Mutational analysis of a minibinder against a bacterial glutaredoxin

Target, bacterial glutaredoxin: MQVLSYGTSWCAQTQLLRRLLDRLGVPYRYVDLETHPEVHPTLRFLTGGRLSHPVVYVGGEVLVEPTPAELERALWRRGYLWW

Starting binder: NELLEIFFDSFDNHIDLIKRFKKRNPGNGKLIAKFESKLEKQIAEAEALRKRLKENGDDSILEKFKKEQKRFAEIMQELIDEIDKEEREKRKKQ

In silico complex, binder last:
Amino acid sequence: MQVLSYGTSWCAQTQLLRRLLDRLGVPYRYVDLETHPEVHPTLRFLTGGRLSHPVVYVGGEVLVEPTPAELERALWRRGYLWW
Amino acid sequence: NELLEIFFDSFDNHIDLIKRFKKRNPGNGKLIAKFESKLEKQIAEAEALRKRLKENGDDSILEKFKKEQKRFAEIMQELIDEIDKEEREKRKKQ
């Protein structure tokens, strides 16, 4: 299972979600939308036509502009977090 | 143009972020106020650049806009680090 974080270095919300993933110890791949324009069509498909970000892909689930709480709940639901 | 769409979407989110952050962190008002004027300055400067970009898609203006947004994100990161530190200290006192 793979976690993908789509965003930009200029977006505070992007960095908040990356910080959460780092703090929780969840491995992920960051895709910067400025340096990877080839993913823009995929991002539009996932969001219903917009280049909305941040977007986090969590093991088959697409989160569009999630809050940190929403991301943490999805990580729990998808089995990336356990106690 | 796709980059402008991406950058403007991010900036729209920044405009409301300070308000949402204050609402979510009512016990950290003094700490948030410490950063608030810097954050508001970055928003105002970026908004002026966004207006110029909508009129003329000049690359030099775009780079300035990106720098202002990056600075906003850095200041927000500093604020979040300070809030996390205070929350950890409160937990240790329990």

All structures and binding effects described here are computed rather than measured, so however plausible, they remain predictions.

1. L3N replaces a hydrophobic residue in binder helix 1 with a polar amide. Leu3 has no assignable contacts, because the starting binder cannot be placed reliably on the target. The variant is predicted to bind worse and is discarded. Its placement is equally uncertain, so no contact explains the decline.

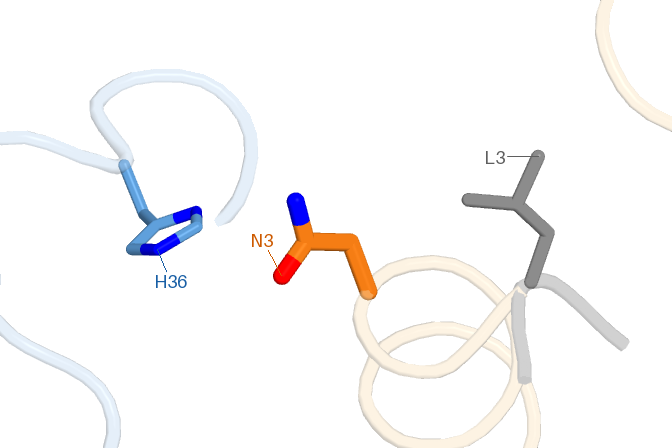
L3N near target His36, with the old binder overlaid on the new pose, the old side chain gray, the new one orange and target residues blue. Dashes in these pictures mark polar contacts in a single prediction; only those that persist from model to model count as bonds in the text.

2. E2G and L17Y alter two helix 1 residues, again without known partners. Computed binding goes down, and the starting binder remains the parent sequence. No reliable pose emerges. Glycine tends to loosen helices and tyrosine adds bulk, but neither effect can be established here.

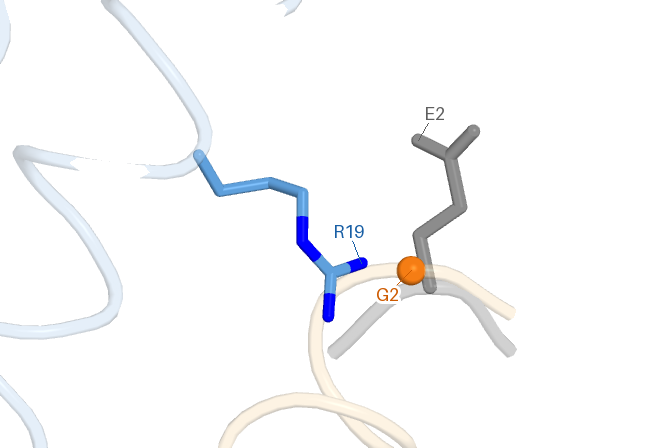
E2G near target Arg19, with the old binder overlaid on the new pose.

3. E2D shortens an acidic side chain and F11L removes an aromatic ring, both at helix 1 positions with no defined contacts. The pair is computed to be favorable and is carried forward. A well-defined complex appears, in which Asp2 hydrogen-bonds to target His40, forms a salt bridge with Arg44 and rests against Leu51. Aspartate plausibly anchors the helix at this basic patch. Leu11 makes no lasting target contact but could contribute through the binder's fold.

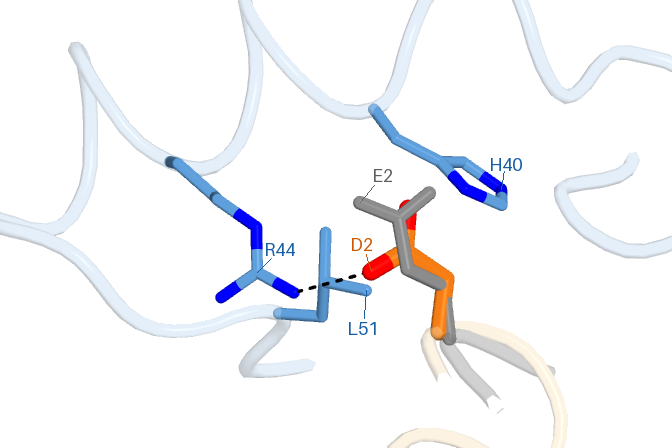
E2D with target His40, Arg44 and Leu51.

4. E5Q and I6L modify neighbors in helix 1. Glu5 pairs with target Arg44 and contacts Leu51, including a hydrogen bond to its backbone, while Ile6 lies against target Trp10, Leu33, His40, Leu51 and His53. Predicted binding is essentially unchanged, and the parent sequence stays. Neutral Gln5 loses the salt bridge and only grazes target Arg50 and Leu51, while Leu6 keeps Leu33, Leu51 and His53. A loss at one position may mask a gain at the other.

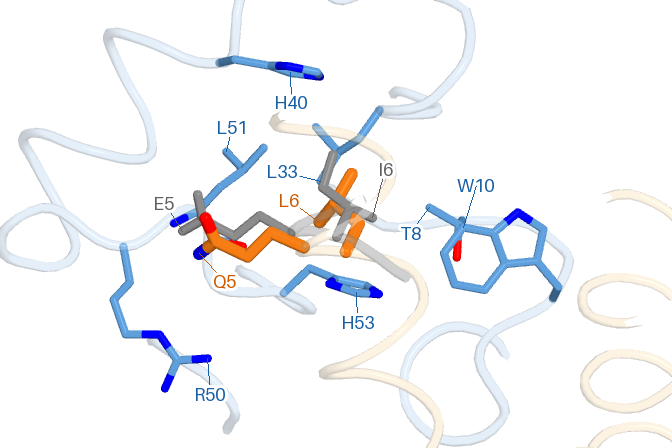
I6L and E5Q with target Trp10, Leu33, His40, Arg50, Leu51 and His53.

5. I6L, at the same largely hydrophobic patch, is now combined with D81E in helix 3, where Asp81 forms a salt bridge with target Arg19. This variant is predicted to bind far better and becomes the parent sequence. Leu6 touches target Leu33, Leu51 and His53, and Glu81 preserves the bridge. Leucine and glutamate both favor helices more than the residues they replace, which may matter since neither adds a partner. Their separate contributions are unresolved.

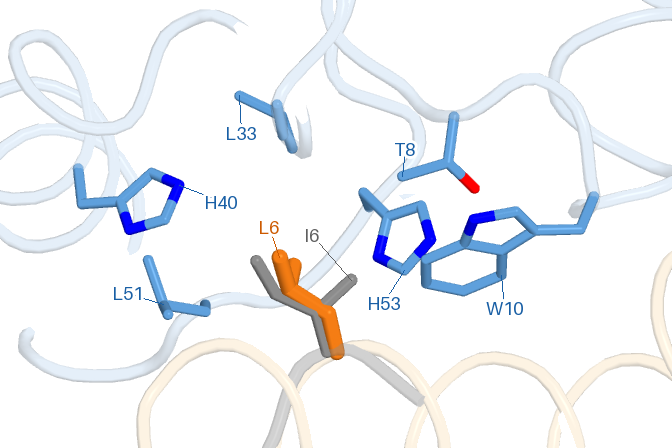
I6L with target Thr8, Trp10, Leu33, His40, Leu51 and His53.

6. N13S shortens a helix 1 residue that touches target Gln13 and hydrogen-bonds to Glu65 and the His53 backbone. The mutation is computed to be roughly neutral and is not adopted. Ser13 makes only a backbone hydrogen bond with target Gln13, suggesting that the asparagine's polar contacts add little net benefit, perhaps because water can replace them.

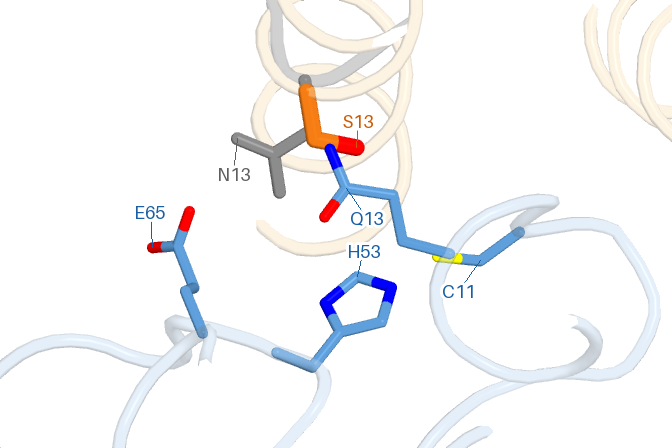
N13S with target Cys11, Gln13, His53 and Glu65.

7. H14N in helix 1 accompanies Q77V in helix 3. His14 sits against target Cys11 and Ala12, hydrogen-bonding to the Ala12 backbone, and Gln77 touches target Gln15. Computed binding goes up, and both mutations are kept. Asn14 hydrogen-bonds to the backbones of target Trp10 and Ala12, while Val77 meets Ala12, Leu16 and Arg19. A compact amide seems to suit the exposed loop backbone, and valine the nonpolar face of the adjoining helix; either or both could drive the gain.

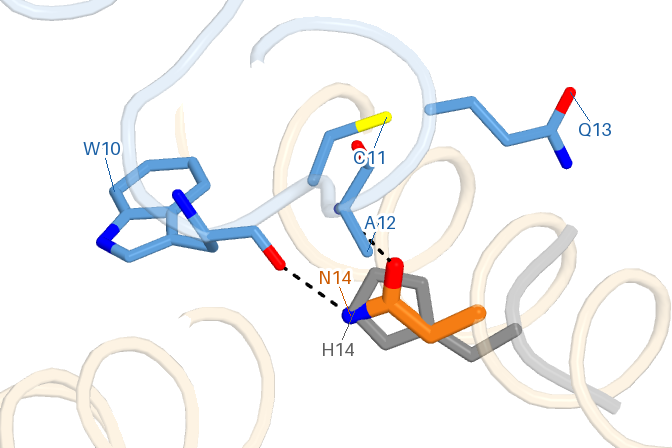
H14N with target Trp10, Cys11, Ala12 and Gln13.

8. L6M and D9A in helix 1 are tested with E81L in helix 3. Leu6 contacts target Leu33 and Leu51, and Glu81 lies along Leu16 and Arg19. Asp9 touches target Ser52 and hydrogen-bonds to His53, close to the like-charged Glu65. The result is a poorer predicted binder, which is set aside. The pose shifts, Met6 leaves Leu33 to lie along Leu51, Ser52 and His53, and neither Ala9 nor Leu81 holds a steady contact. Binder Glu5 also loses target Arg44, so the cost may be spread across the interface.

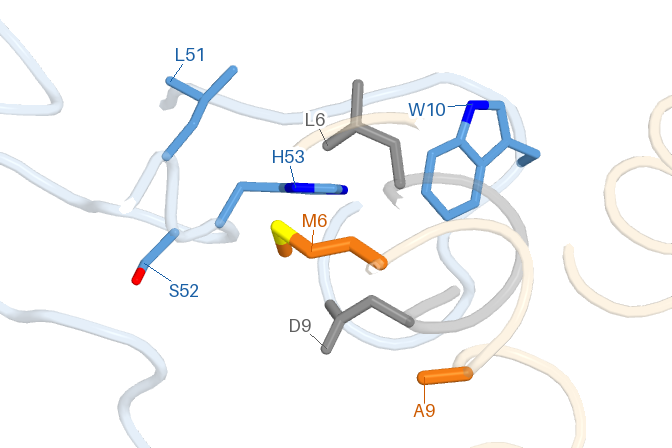
L6M and D9A with target Trp10, Leu51, Ser52 and His53, the old binder overlaid on the new pose.

9. E5D shortens the helix 1 acid that engages target Arg44 and Leu51, and V77F enlarges the helix 3 residue facing target Ala12, Leu16 and Arg19. Together they are predicted to diminish binding sharply, and neither is kept. Asp5 retains the salt bridge but loses Leu51, while Phe77 exchanges Ala12 for Gln15. Binder Asn14 also loses its bond to target Trp10. The acid may be too short, the ring too large for close seating, or both.

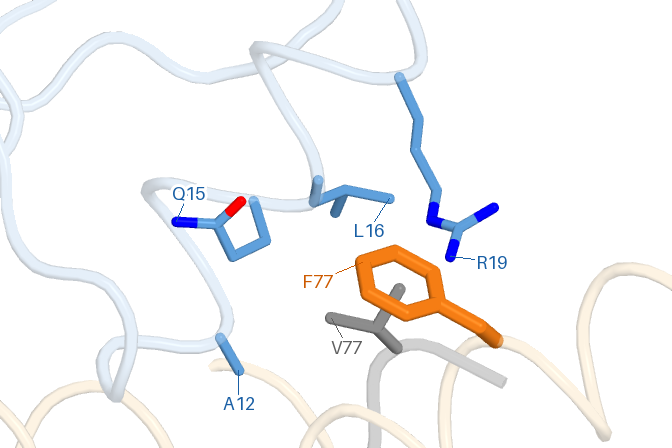
V77F with target Ala12, Gln15, Leu16 and Arg19.

10. L17F changes a helix 1 residue lying against target Ala12, Gln13 and Leu16, and Q69S shortens a helix 3 residue touching target Trp10. The combination is computed to be unfavorable and is dropped. Ser69 still reaches Trp10, but Phe17 loses Ala12, and binder Asp2 loses its bond to target His40. A ring at position 17 may fit less closely than leucine, although the serine could also be responsible.

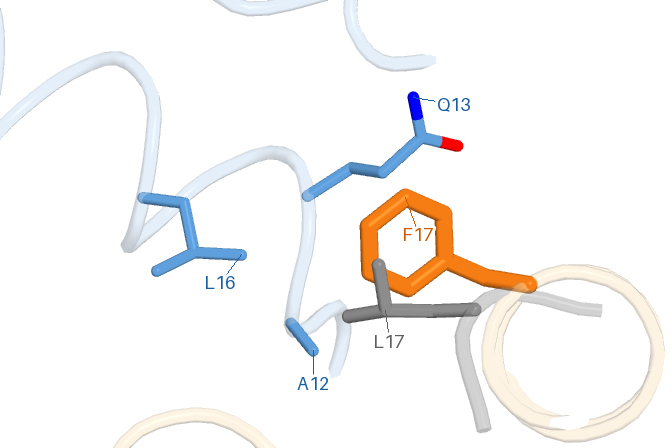
L17F with target Ala12, Gln13 and Leu16.

11. A73Y, M76A and E81Q all fall in helix 3. Ala73 contacts target Trp10 and Ala12, Met76 contacts Ala12, and Glu81 contacts Leu16 and Arg19. Computed binding goes down steeply, so the parent sequence stands. Tyr73 touches Ala12, Gln15 and Leu16 but not Trp10, Ala76 falls out of contact, and Gln81 scarcely reaches Arg19. Binder Asn14 loses both hydrogen bonds to the target backbone. The tyrosine may wedge the surfaces apart, compounding the loss of packing and charge.

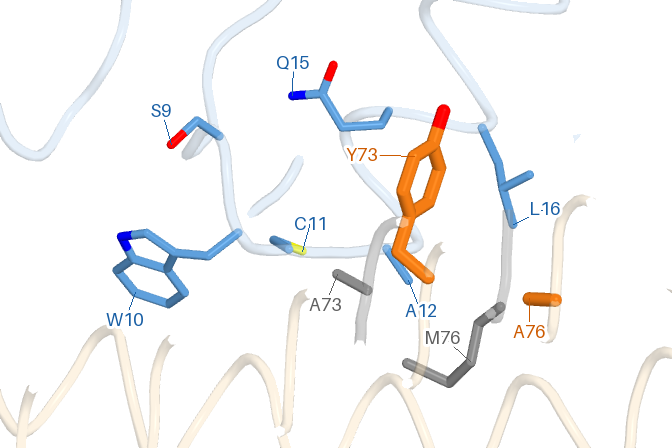
A73Y and M76A with target Trp10, Ala12, Gln15 and Leu16.

12. I75A trims a helix 3 residue that has no persistent contact with the target. The mutation is predicted to boost binding and is retained. Ala75 is also out of contact, so the interface offers no explanation. Alanine's strong helical preference may help the binder hold its shape.

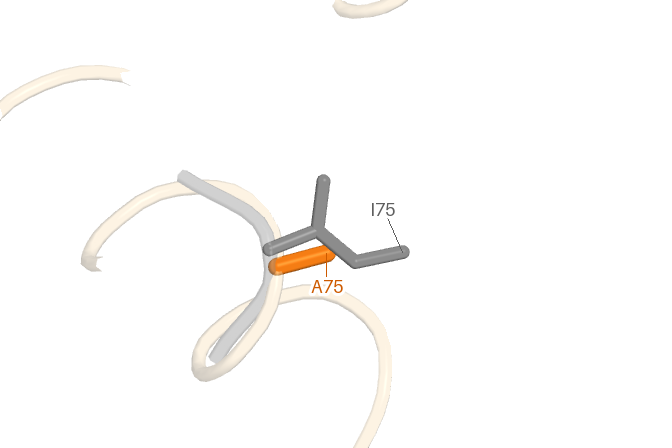
I75A, with no target residue close enough to be drawn.

13. D9L in helix 1 is combined with K66M and E82A in helix 3. Asp9 hydrogen-bonds to target His53 beside the acidic Glu65, Lys66 touches target Trp10 and pairs with Glu34, and Glu82 has no steady partner. This is a better predicted binder and becomes the parent sequence. Leu9 settles against target Leu51, Met66 keeps the Trp10 contact and adds a backbone hydrogen bond, and Ala82 stays out of contact. Binder Ser10 gains hydrogen bonds to target Thr8 and His53. Replacing charge repulsion with hydrophobic contact may help, though no mutation is isolated.

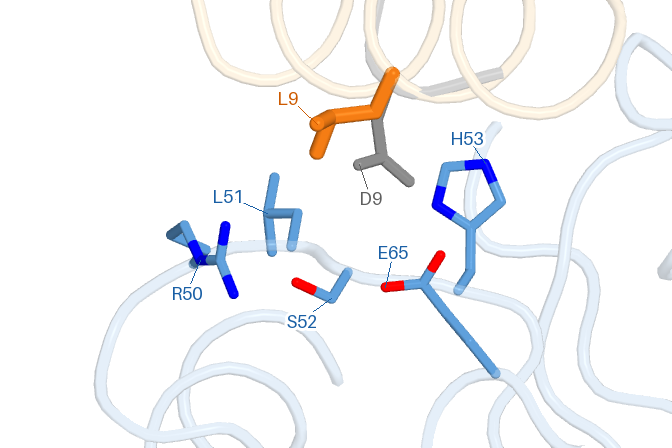
D9L with target Arg50, Leu51, Ser52, His53 and Glu65.

14. L6W puts a large ring in helix 1, where Leu6 nestles against target Thr8, Leu33 and Leu51. The variant is predicted to bind much worse and is discarded. Trp6 reaches target Leu33, Leu43, Leu51, Ser52 and His53, but binder Asp2 loses His40 and Leu51, and Glu5 loses its salt bridge with Arg44. The ring probably displaces the start of the helix, costing more than its wider contact returns.

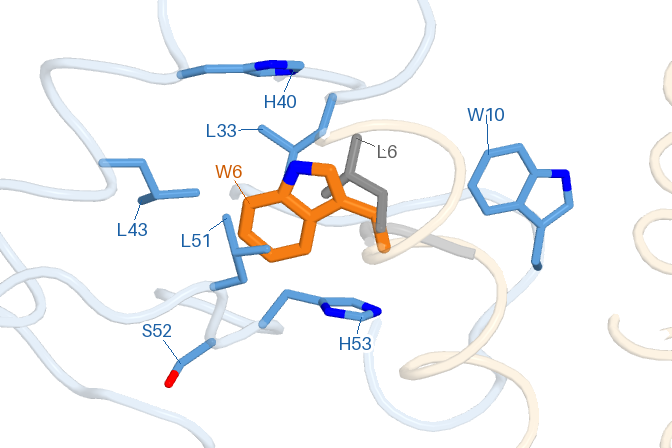
L6W with target Leu33, His40, Leu43, Leu51, Ser52 and His53.

15. L6K and L17F replace two helix 1 leucines, the first touching target Thr8, Leu33 and Leu51, the second Ala12 and Gln13. The pair is computed to be strongly unfavorable and is not kept. The binder no longer docks reliably. Lysine would bring a positive charge into a hydrophobic patch near basic target residues, a likely penalty, but Phe17 also appeared in variant 10 and may share the blame.

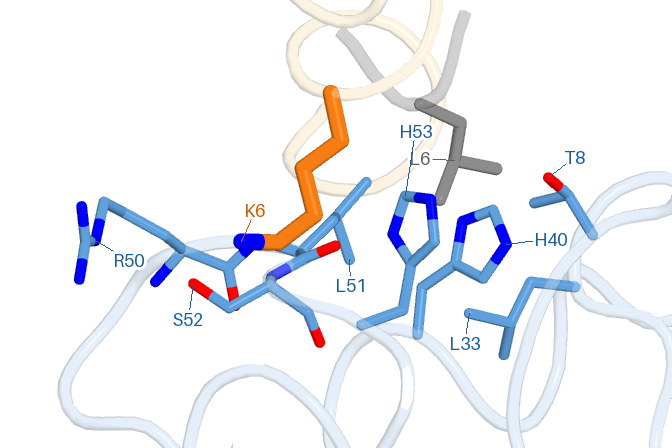
L6K with target Thr8, Leu33, His40, Arg50 and Leu51, the variant overlaid on the parent's pose.

16. E5K reverses the helix 1 charge paired with target Arg44, and V77Q restores glutamine in helix 3, where valine meets target Ala12, Leu16 and Arg19. Computed binding goes down markedly, leaving the parent sequence in place. No dependable pose remains. Lys5 would be expected to repel Arg44, and Gln77 probably gives up valine's hydrophobic fit.

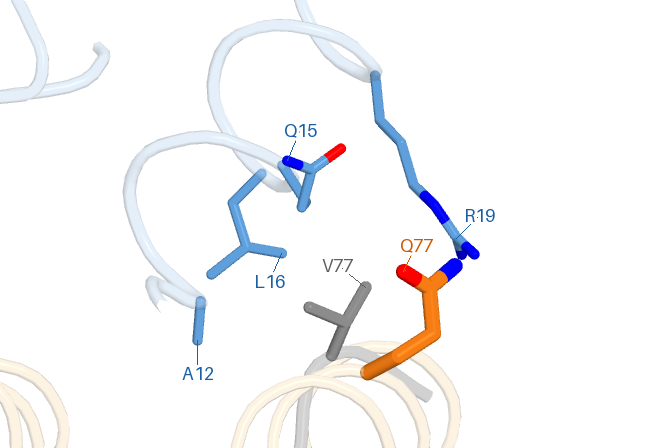
V77Q with target Ala12, Gln15, Leu16 and Arg19, the variant overlaid on the parent's pose.

17. F7R in helix 1 and K70R in helix 3 change two residues that flank target Trp10; Lys70 also touches Ser9 and pairs with Glu34. The variant is a far poorer predicted binder and is dropped. Both arginines contact Trp10, Arg7 takes over the Glu34 bridge, and Arg70 hydrogen-bonds to Ser9. However, binder Leu3 loses its contact with Trp10, and Met66 its hydrogen bond there. The new polar contacts apparently cannot offset a less hydrophobic enclosure of that ring.

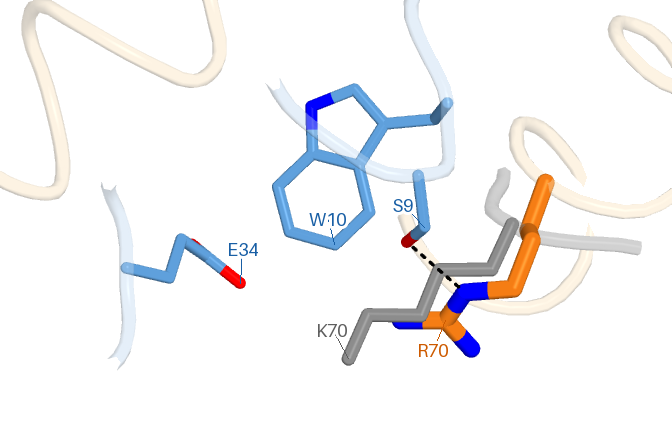
K70R with target Ser9, Trp10 and Glu34.

18. V77T and R88W both lie in helix 3. Val77 contacts target Ala12, Leu16 and Arg19, while Arg88 rests against the like-charged target Arg23. The mutations are predicted to diminish binding greatly and are not adopted. Trp88 still touches Arg23, but the pose shifts, Thr77 has no steady contact, and binder Leu3 and Met66 lose target Trp10. Threonine is close to valine in shape, so its polarity is a plausible cause, though the tryptophan may contribute.

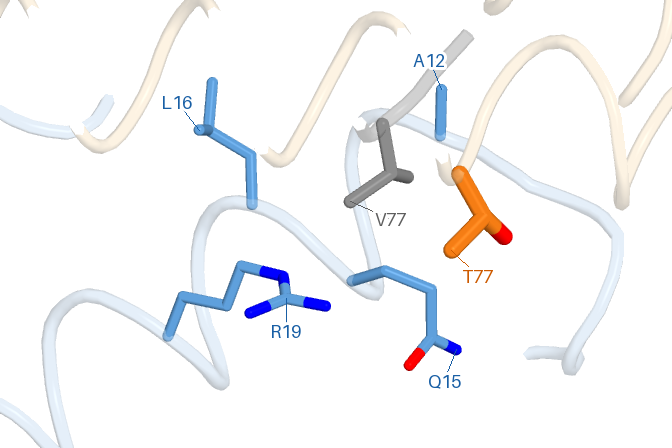
V77T with target Ala12, Gln15, Leu16 and Arg19.

The best design overall is variant 13, which carries E2D, I6L, D9L, F11L, H14N, K66M, I75A, Q77V, D81E and E82A. It has a well-defined modelled interface and is predicted to bind far better than the starting binder.

Final binder: NDLLELFFLSLDNNIDLIKRFKKRNPGNGKLIAKFESKLEKQIAEAEALRKRLKENGDDSILEKFMKEQKRFAEAMVELIEAIDKEEREKRKKQ

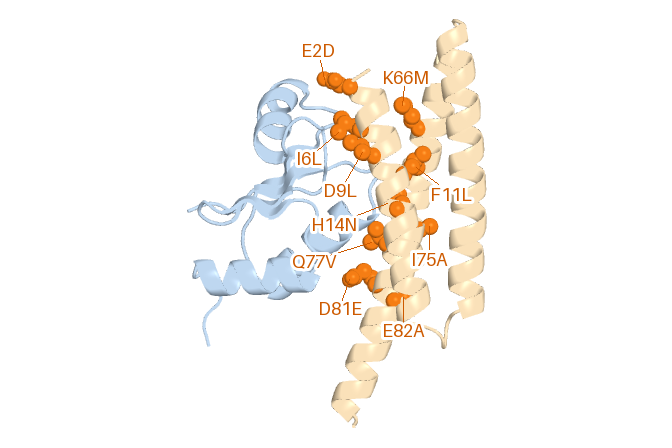
The final complex, with the target pale blue, the binder pale orange and side chains that differ from the start as orange spheres.

The predictions favor a binder that covers the target's nonpolar patches with moderately sized hydrophobic side chains and places acids beside its arginines. In helix 1, Asp2 and Glu5 engage target Arg44, Leu6 and Leu9 cover Leu51, and Leu17 meets Ala12. Small polar residues supply hydrogen bonds, Ser10 to target Thr8 and His53, and Asn14 to the Trp10 and Ala12 backbone. Binder Leu3, Phe7, Met66, Lys70 and Ala73 surround target Trp10. In helix 3, Val77 fits against target Ala12 and Leu16, while Glu78 and Glu81 pair with Arg19 and Arg23, respectively. Away from the interface, alanine is preferred to isoleucine at position 75.

The clearest thing to avoid is excess bulk at binder position 6. Evidence from combined mutations also argues against aromatic rings at 17, 73 and 77, positive charge at 5, 6 and 7, polar side chains at 77, and loss of the acid at 81. In these models, extra contacts at one position generally fail to pay when they unseat the residues around it.